Side-chain swaps in a minibinder against a Kickxellaceae 2'-phosphotransferase

Target sequence: MSHTPAAAQQRPPPRRRQDDSPEVKLSKFLSYVLRHGAAKEGMVLRDDGSILLSTLMKHKKLQSTAFEQVKHVVDTNEKKRFVLFREADEAGTQSWYIRATQGHSVQIKEPPLVLLTAESIPSEVIHGTTKEKLPLIREKGLSRMARTHIHFASGLYGNKGVVSGMRASANAFIYIDTEKAMRDGIEFYISENNVILSKGLGNSGVIPSKYFAKVIAKY

Starting binder sequence: MPTIGELLDQVEAAHREMIERLRRLQAAGHHKVDPEAYRLYQRANRLFEEIKARVLANGGGFEDWIVYDDAEMILDEMAAGTNRYLLGLPVPPV

This is the structural model for those sequences.
């Protein structure tokens, strides 16, 4: 029963329905499979969240999709939602793999992390927290608590794929003096979804308050 | 009970309203926490959690996960806009 309804049957959202371009439709399907639906579609993600591209390309919805179209979507995505890479098997045969860099609803066991250097560290490294926690944080340092790393946002204007790593409930923001921290041996890593991670001073899981460049508390 | 598409519409509305407000405040020279913008962000987050709960409860298909991904992207953009505003950086329009 198709029609042009007066109001209730047609949502006026930008471009998420049948009027999406082929590139947007492909991007949304890739996101669906790689973030959420691989198991439902009969596919198995590797521990890093990747899958053999030829397996993915056999899907009914991708039967007329060329490799070049997938590469185009990956290469032109401003938010860097995907990584397309080659990997050799035991016989030395190179094959294409693809993974999502962000947005997973399934647990990724071994997500890729890259060690940041003085040259690659973002100019601002920010931890979001609550005002209630600030006194303890100032006294005891910023702790990973039960997590494997302390999480930071790199999420500023110069990095358009960012803001993962900051919780909606945050009302206090701790800026890290990364030059001082790194000089004293604190390591920072970045995930492919631009979350910055650290194991703290001496891998203690803590960054002492002497490494805070500034703290902004808000309402 | 609203559909997840209707919940997404409400997330989109909160996004537009919050960004428009932050841009007006920024144009007026403000860069400090704004309680109303924060309430809009909190509202969007509650709506997203409802979308998430329903998609997970239904074993969601492709179309359900599209709504989920759109809502999550909007929350990320709202967080990014808020962070830019607090740092005195330009806040992009919706």

The site on this 2'-phosphotransferase combined helices and loops rich in arginine and lysine. The 94-residue binder laid its third helix against target Lys28, Phe29, Tyr32, Arg35 and His36, continuing toward Lys79, Leu156 and Lys218. Its first helix met target Arg16, and its second met the target loop around Ala168.

All structures and binding effects described here came from prediction, and none was measured. Each variant was compared with the working design, the best up to that point, and its swaps were carried forward only if it ranked higher.

1. The first variant had phenylalanine in place of Asp69, a third-helix residue that formed a salt bridge with target Arg35 and a hydrogen bond with His36. It ranked far lower than the start. No reliable binding arrangement emerged, plausibly because an uncharged aromatic ring could supply neither of the carboxylate's polar interactions.

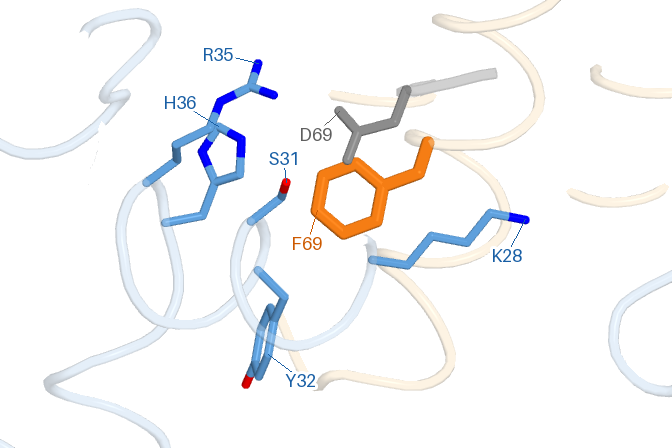
Phenylalanine (orange) in place of binder Asp69 (gray), with target residues including Arg35 and His36 in blue. The close-ups each come from a single predicted structure, whose polar contacts are dashed; the description keeps to bonds found in a majority of the models.

2. Phenylalanine was tried in place of Leu86, which rested against target Lys218 from the far end of the third helix. Predicted binding was essentially unchanged, and leucine stayed. The ring met the same lysine, suggesting that either hydrophobic side chain could serve. Elsewhere, binder Glu63 gained a salt bridge with target Arg17, while binder Pro35 left target Tyr219.

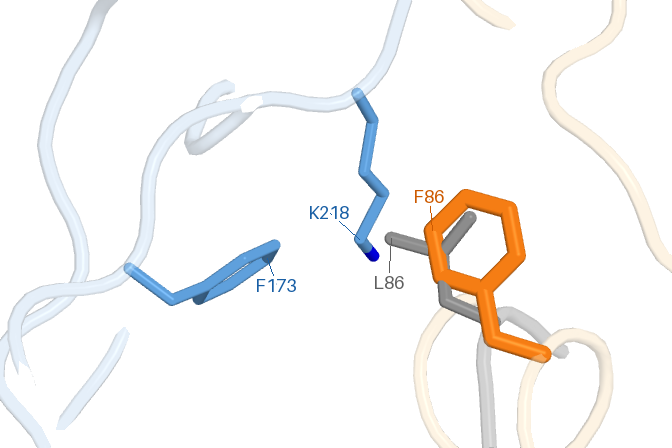
Phenylalanine in place of Leu86, with target Phe173 and Lys218.

3. In the first helix, aspartate went in place of Gly5, which only grazed target Arg16. The swap was predicted to boost binding and was kept. Asp5 formed a salt bridge and a backbone hydrogen bond with that arginine. The binder shifted, its Val33 and Pro35 losing their packing against target Lys218 and Tyr219, but the new charge pair apparently outweighed this.

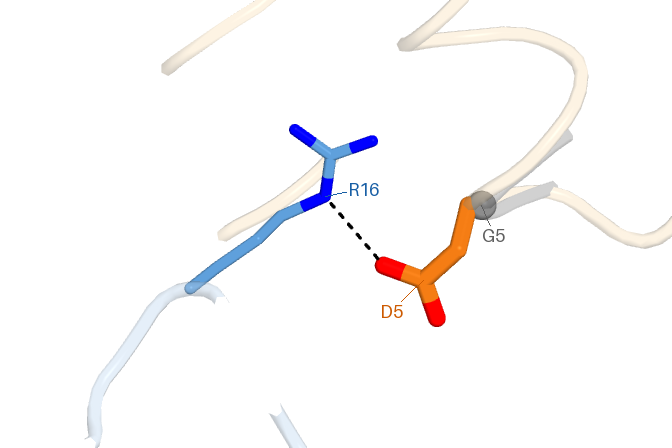
Aspartate in place of Gly5 beside target Arg16, with the old binder overlaid on the new pose.

4. Phenylalanine in place of Asp69 was tested again, now alongside Asp5. Here Asp69 paired with target Arg35 and both hydrogen-bonded to and lay against His36. The variant underperformed in silico. Its placement was again uncertain, suggesting that an added charge on the first helix could not replace this one.

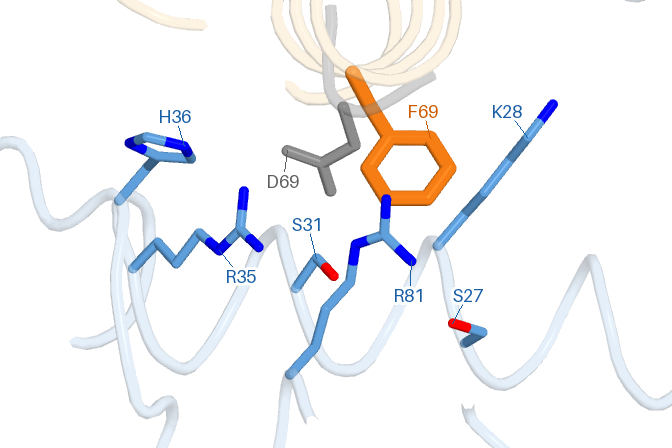
Phenylalanine in place of Asp69, with target residues including Arg35, His36 and Arg81.

5. This variant carried glutamate in place of Trp65, whose ring projected from the third helix onto target Tyr32, His36 and Ser105. It was predicted to bind far more weakly. No dependable complex was obtained. Despite the target's many positive charges, this patch probably needed a broad packing surface that glutamate lacked.

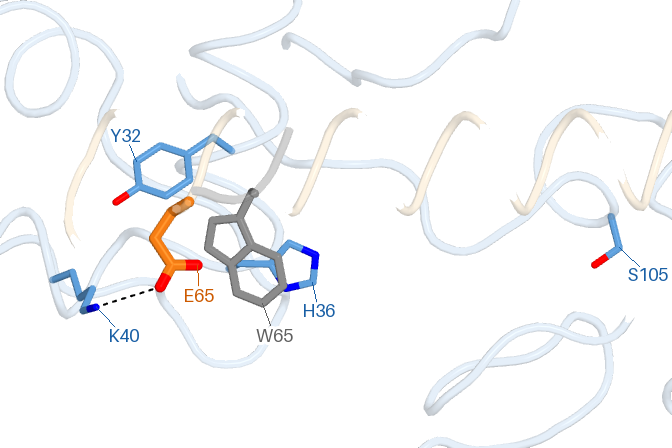
Glutamate in place of Trp65, with target Tyr32, His36, Lys40 and Ser105.

6. Tyrosine was put in place of Gly60, a loop residue just before the third helix that brushed target Tyr32 and Lys40. The variant ranked lower. Tyr60 made only marginal contact with Lys40, the binder moved, and its Asp5 lost the salt bridge to target Arg16. Glycine's small size or backbone freedom may have suited this turn.

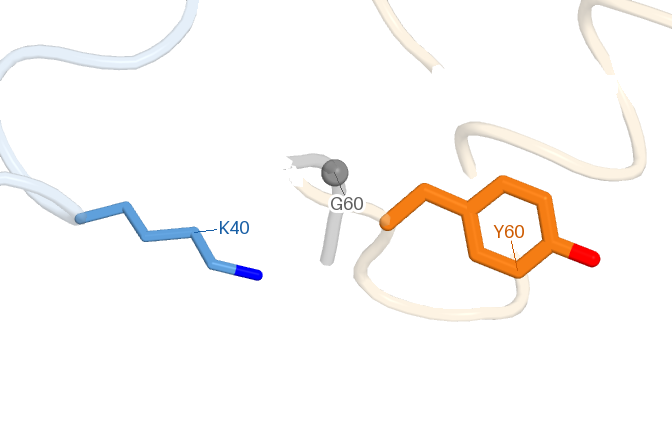
Tyrosine in place of Gly60, near target Lys40.

7. Late in the third helix, alanine stood in place of Leu87, which by then had only a glancing contact with target Tyr175. The ranking was about level, and the swap was not kept. Ala87 had no lasting partner, but in a shifted pose binder Leu86 settled against target Tyr157, perhaps making up for the little that was lost.

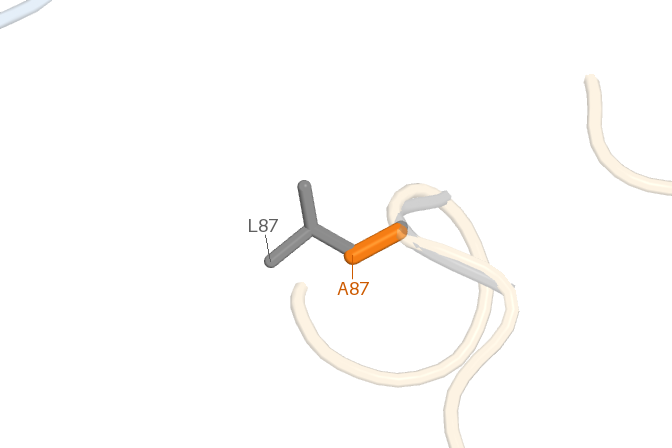
Alanine in place of Leu87, with the old binder overlaid on the new pose.

8. Proline was introduced in place of Asp70, a third-helix residue in faint contact with target Lys28. This was predicted to diminish binding. The binder could not be placed with assurance. Proline lacks the backbone amide hydrogen that a helix uses, so it may have distorted the segment bearing binder Trp65 and Asp69.

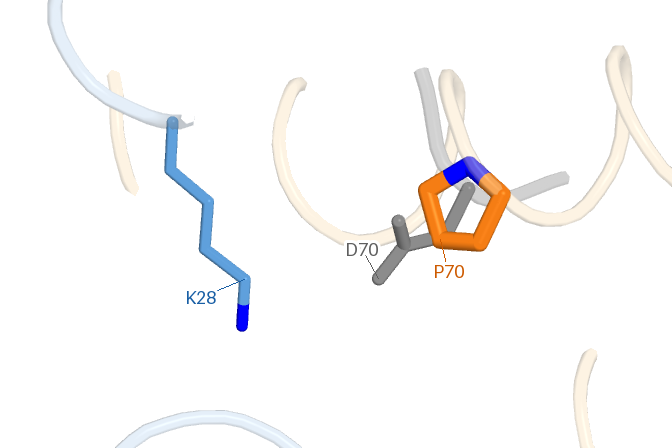
Proline in place of Asp70, near target Lys28.

9. The second helix received glutamate in place of Asn45, which had no consistent contact with the target. The variant outperformed the working design in silico and replaced it. Glu45 also lacked a steady partner, so direct contacts did not explain the gain. The benefit may have come from a shift in pose: binder Ala79 and Leu86 now leaned on target Ala168 and Lys218, respectively, and binder Asn83 hydrogen-bonded to the backbone of target Arg167.

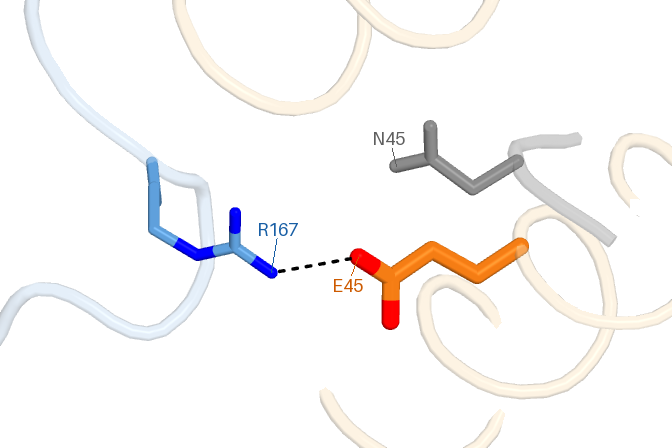
Glutamate in place of Asn45, with target Arg167.

10. Two swaps came together, glutamine in place of Glu45 and tryptophan in place of Val67. Glu45 had no stable target contact, while Val67, on the third helix, skimmed target Arg17. The pair ranked far lower, and no trustworthy pose was found. Lost negative charge or crowding by the large ring could have been responsible, but the two were not tested separately.

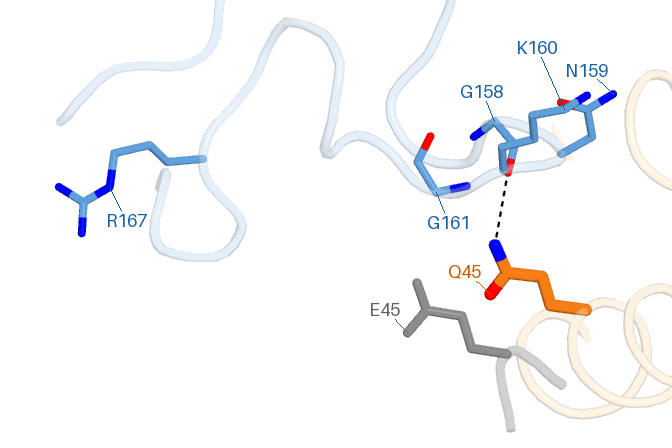
Glutamine in place of Glu45, with target residues including Asn159, Lys160 and Arg167.

11. Isoleucine went in place of Arg84, a third-helix residue lightly touching target Leu156. Weaker binding was predicted. Ile84 found no regular partner, and as the binder moved, its Asn83 lost contacts with target Met166 and Arg167, and its Leu86 left target Phe173. The arginine may therefore have helped to position its neighbours.

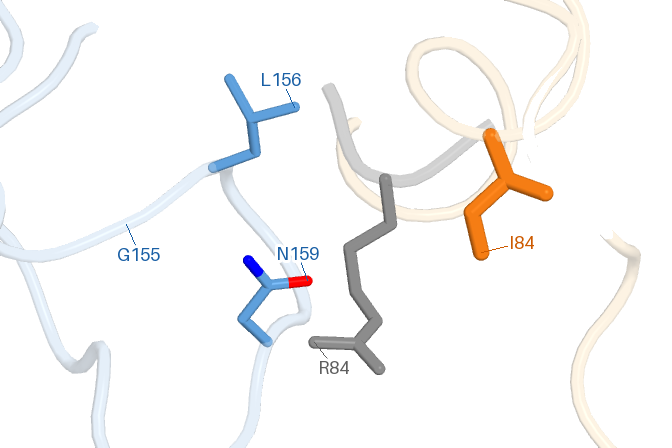
Isoleucine in place of Arg84, with target Gly155, Leu156 and Asn159.

12. The third helix took serine in place of Tyr68, which lay against target His36, and leucine in place of Glu77, which formed a salt bridge with target Lys79. This variant underperformed in silico. Neither new residue held a target contact. In the altered pose, binder Glu72 and Asp76 paired with target Arg35 and Lys79, respectively, but binder Asp69, Ala79 and Asn83 lost packing. The substitute salt bridges seemed insufficient, although neither swap could be blamed alone.

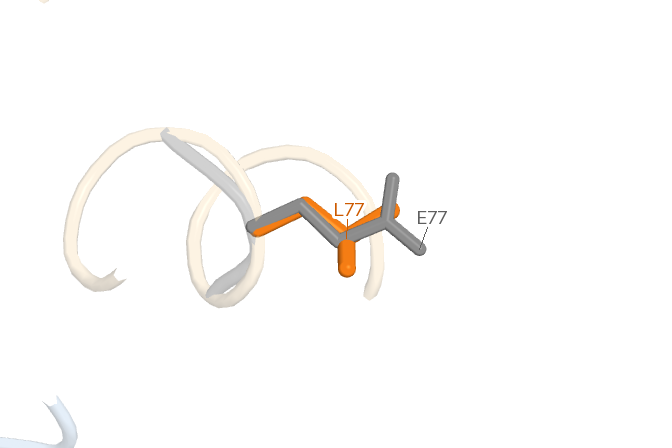
Leucine in place of Glu77, with the old binder overlaid on the new pose.

13. Methionine was tried in place of Leu8, which sat against target Arg16 from the first helix. The swap was predicted to diminish binding. Met8 touched the same arginine, so the contacts offered no explanation. One possibility was that the more flexible methionine cost more to hold still.

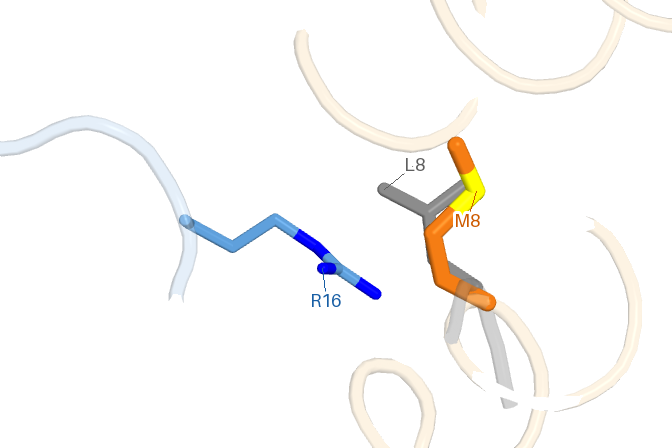
Methionine in place of Leu8, beside target Arg16.

14. This variant combined glutamine in place of Glu63 with aspartate in place of Leu86, at opposite ends of the third helix. Glu63 had a salt bridge with target Arg17, while Leu86 nestled against target Phe173 and Lys218, with a backbone hydrogen bond to the latter. The combination ranked lower. Neither replacement engaged the target steadily, and binder Tyr38 and Asn83 lost contacts along the target's Met166 to Ser169 loop. Breaking a charge pair, putting charge into a hydrophobic contact, or both could have accounted for the result.

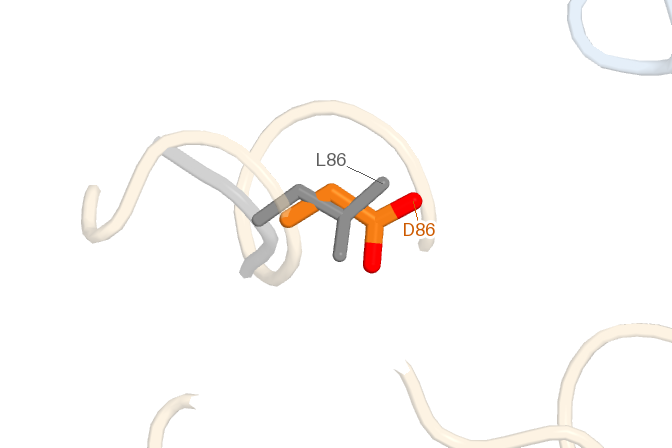
Aspartate in place of Leu86, with the old binder overlaid on the new pose.

15. Tyrosine was put in place of Ile66, a third-helix residue lying against target Arg17 and Lys28. The variant was predicted to bind far more weakly. Tyr66 kept both contacts and added a hydrogen bond to target Asp20, and binder Glu72 paired with target Arg35. However, the pose changed, parting binder Asp69 from target His36 and binder Leu8 from target Arg16. The larger ring probably displaced interactions worth more than those it added.

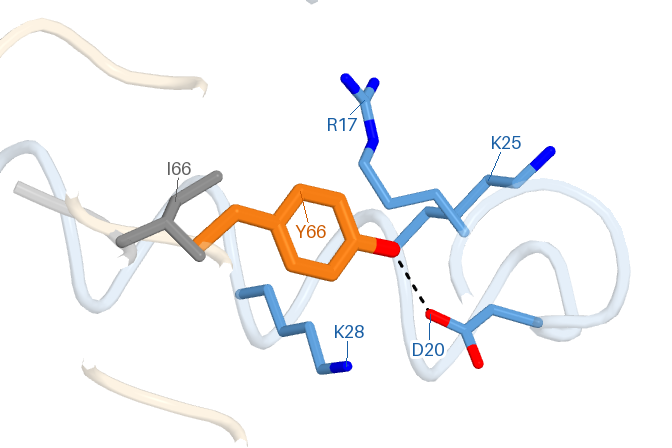
Tyrosine in place of Ile66, with target Arg17, Asp20, Lys25 and Lys28.

16. Tryptophan in place of Asp69 was combined with phenylalanine in place of Glu77. The first acid had engaged target Arg35 and His36, and the second target Lys79. In silico, the variant underperformed by a wide margin. It yielded no credible pose. The loss of both salt bridges was a likely cause, consistent with the earlier swaps of Asp69, though each position's share was unknown.

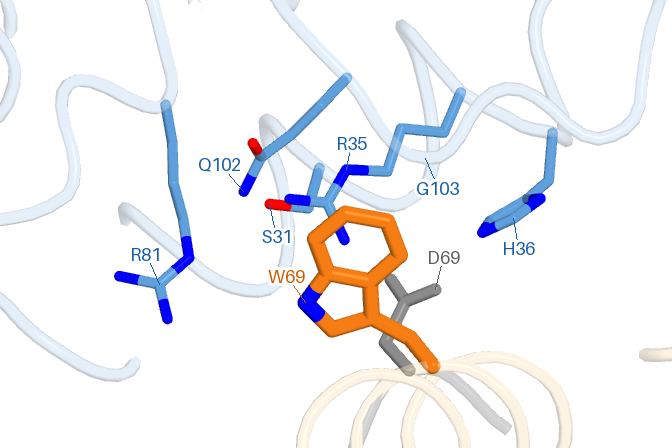
Tryptophan in place of Asp69, overlaid on the earlier design's pose, with target residues including Arg35, His36 and Arg81.

17. Alanine went in place of Ile66, the residue resting against target Arg17 and Lys28. Tighter binding was predicted, and this became the working design. Ala66 only brushed Lys28, so added contact was not the reason. Taken with the tyrosine variant, the result suggested that space here was limited and that a small, helix-favoring residue let the third helix sit more comfortably.

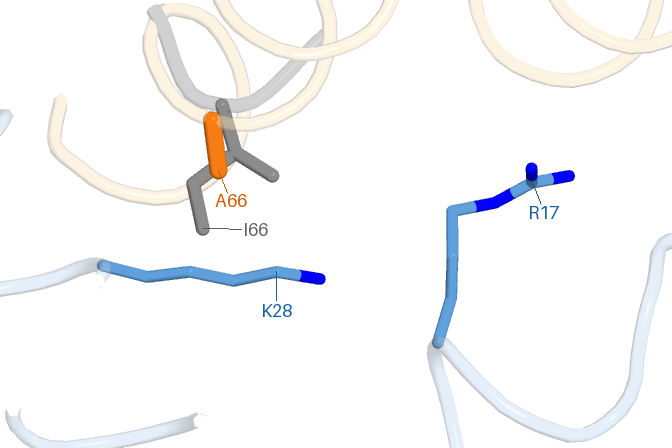
Alanine in place of Ile66, with target Arg17 and Lys28.

18. Aspartate was introduced in place of both Glu12 and Met73. On the first helix, Glu12 formed a salt bridge with target Arg16; on the third, Met73 scarcely reached target Lys79 and Arg81. The variant ranked higher, and both swaps were kept. Asp12 had no persistent target contact, whereas Asp73 formed a salt bridge with Arg81. That pairing may have outweighed the one lost, but neither swap was assessed alone.

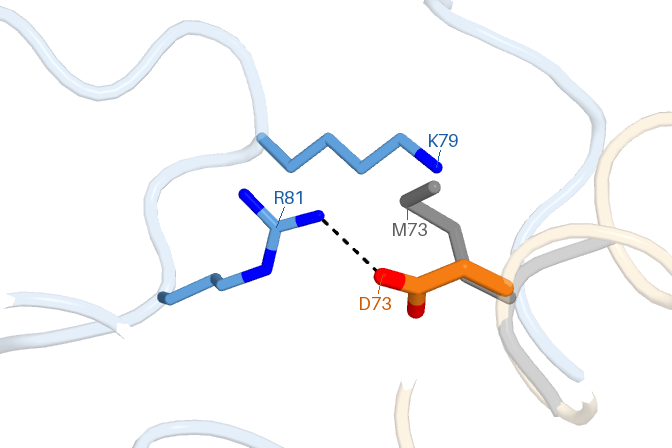
Aspartate in place of Met73, with target Lys79 and Arg81.

The best design overall carried aspartate in place of Gly5, Glu12 and Met73, glutamate in place of Asn45, and alanine in place of Ile66. It ranked far higher than the start, and its interface was predicted with confidence.

Final binder sequence: MPTIDELLDQVDAAHREMIERLRRLQAAGHHKVDPEAYRLYQRAERLFEEIKARVLANGGGFEDWAVYDDAEDILDEMAAGTNRYLLGLPVPPV

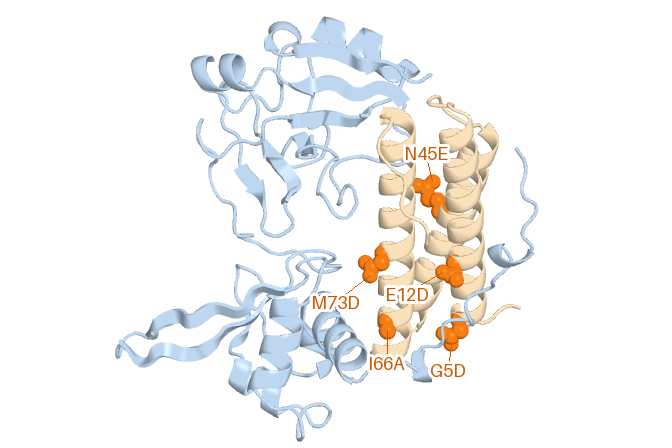
The whole final complex, with the target pale blue, the binder pale orange and side chains that differ from the start as orange spheres.

For this target, the predictions favored an acidic third helix built around an aromatic cluster. Binder Phe62, Trp65 and Tyr68 covered the target surface around Phe29, Tyr32 and His36, while binder Asp69 engaged target Arg35 and His36. Binder Glu63, Asp70, Asp73 and Glu77 paired with target Arg17, Lys28, Arg81 and Lys79, respectively. Acids were also favored at binder position 5, which finally paired with target Arg17, and at position 45, which had no steady partner.

Around that core, the predictions preferred a small residue at binder position 66, glycine at 60, leucine at 8 and arginine at 84, and accepted leucine or phenylalanine at 86. They disfavored an aromatic ring in place of Asp69, an acid in place of Trp65, proline at 70 and tyrosine at 60 or 66. Added negative charge appeared most useful where it faced the target's basic residues and left the aromatic packing intact.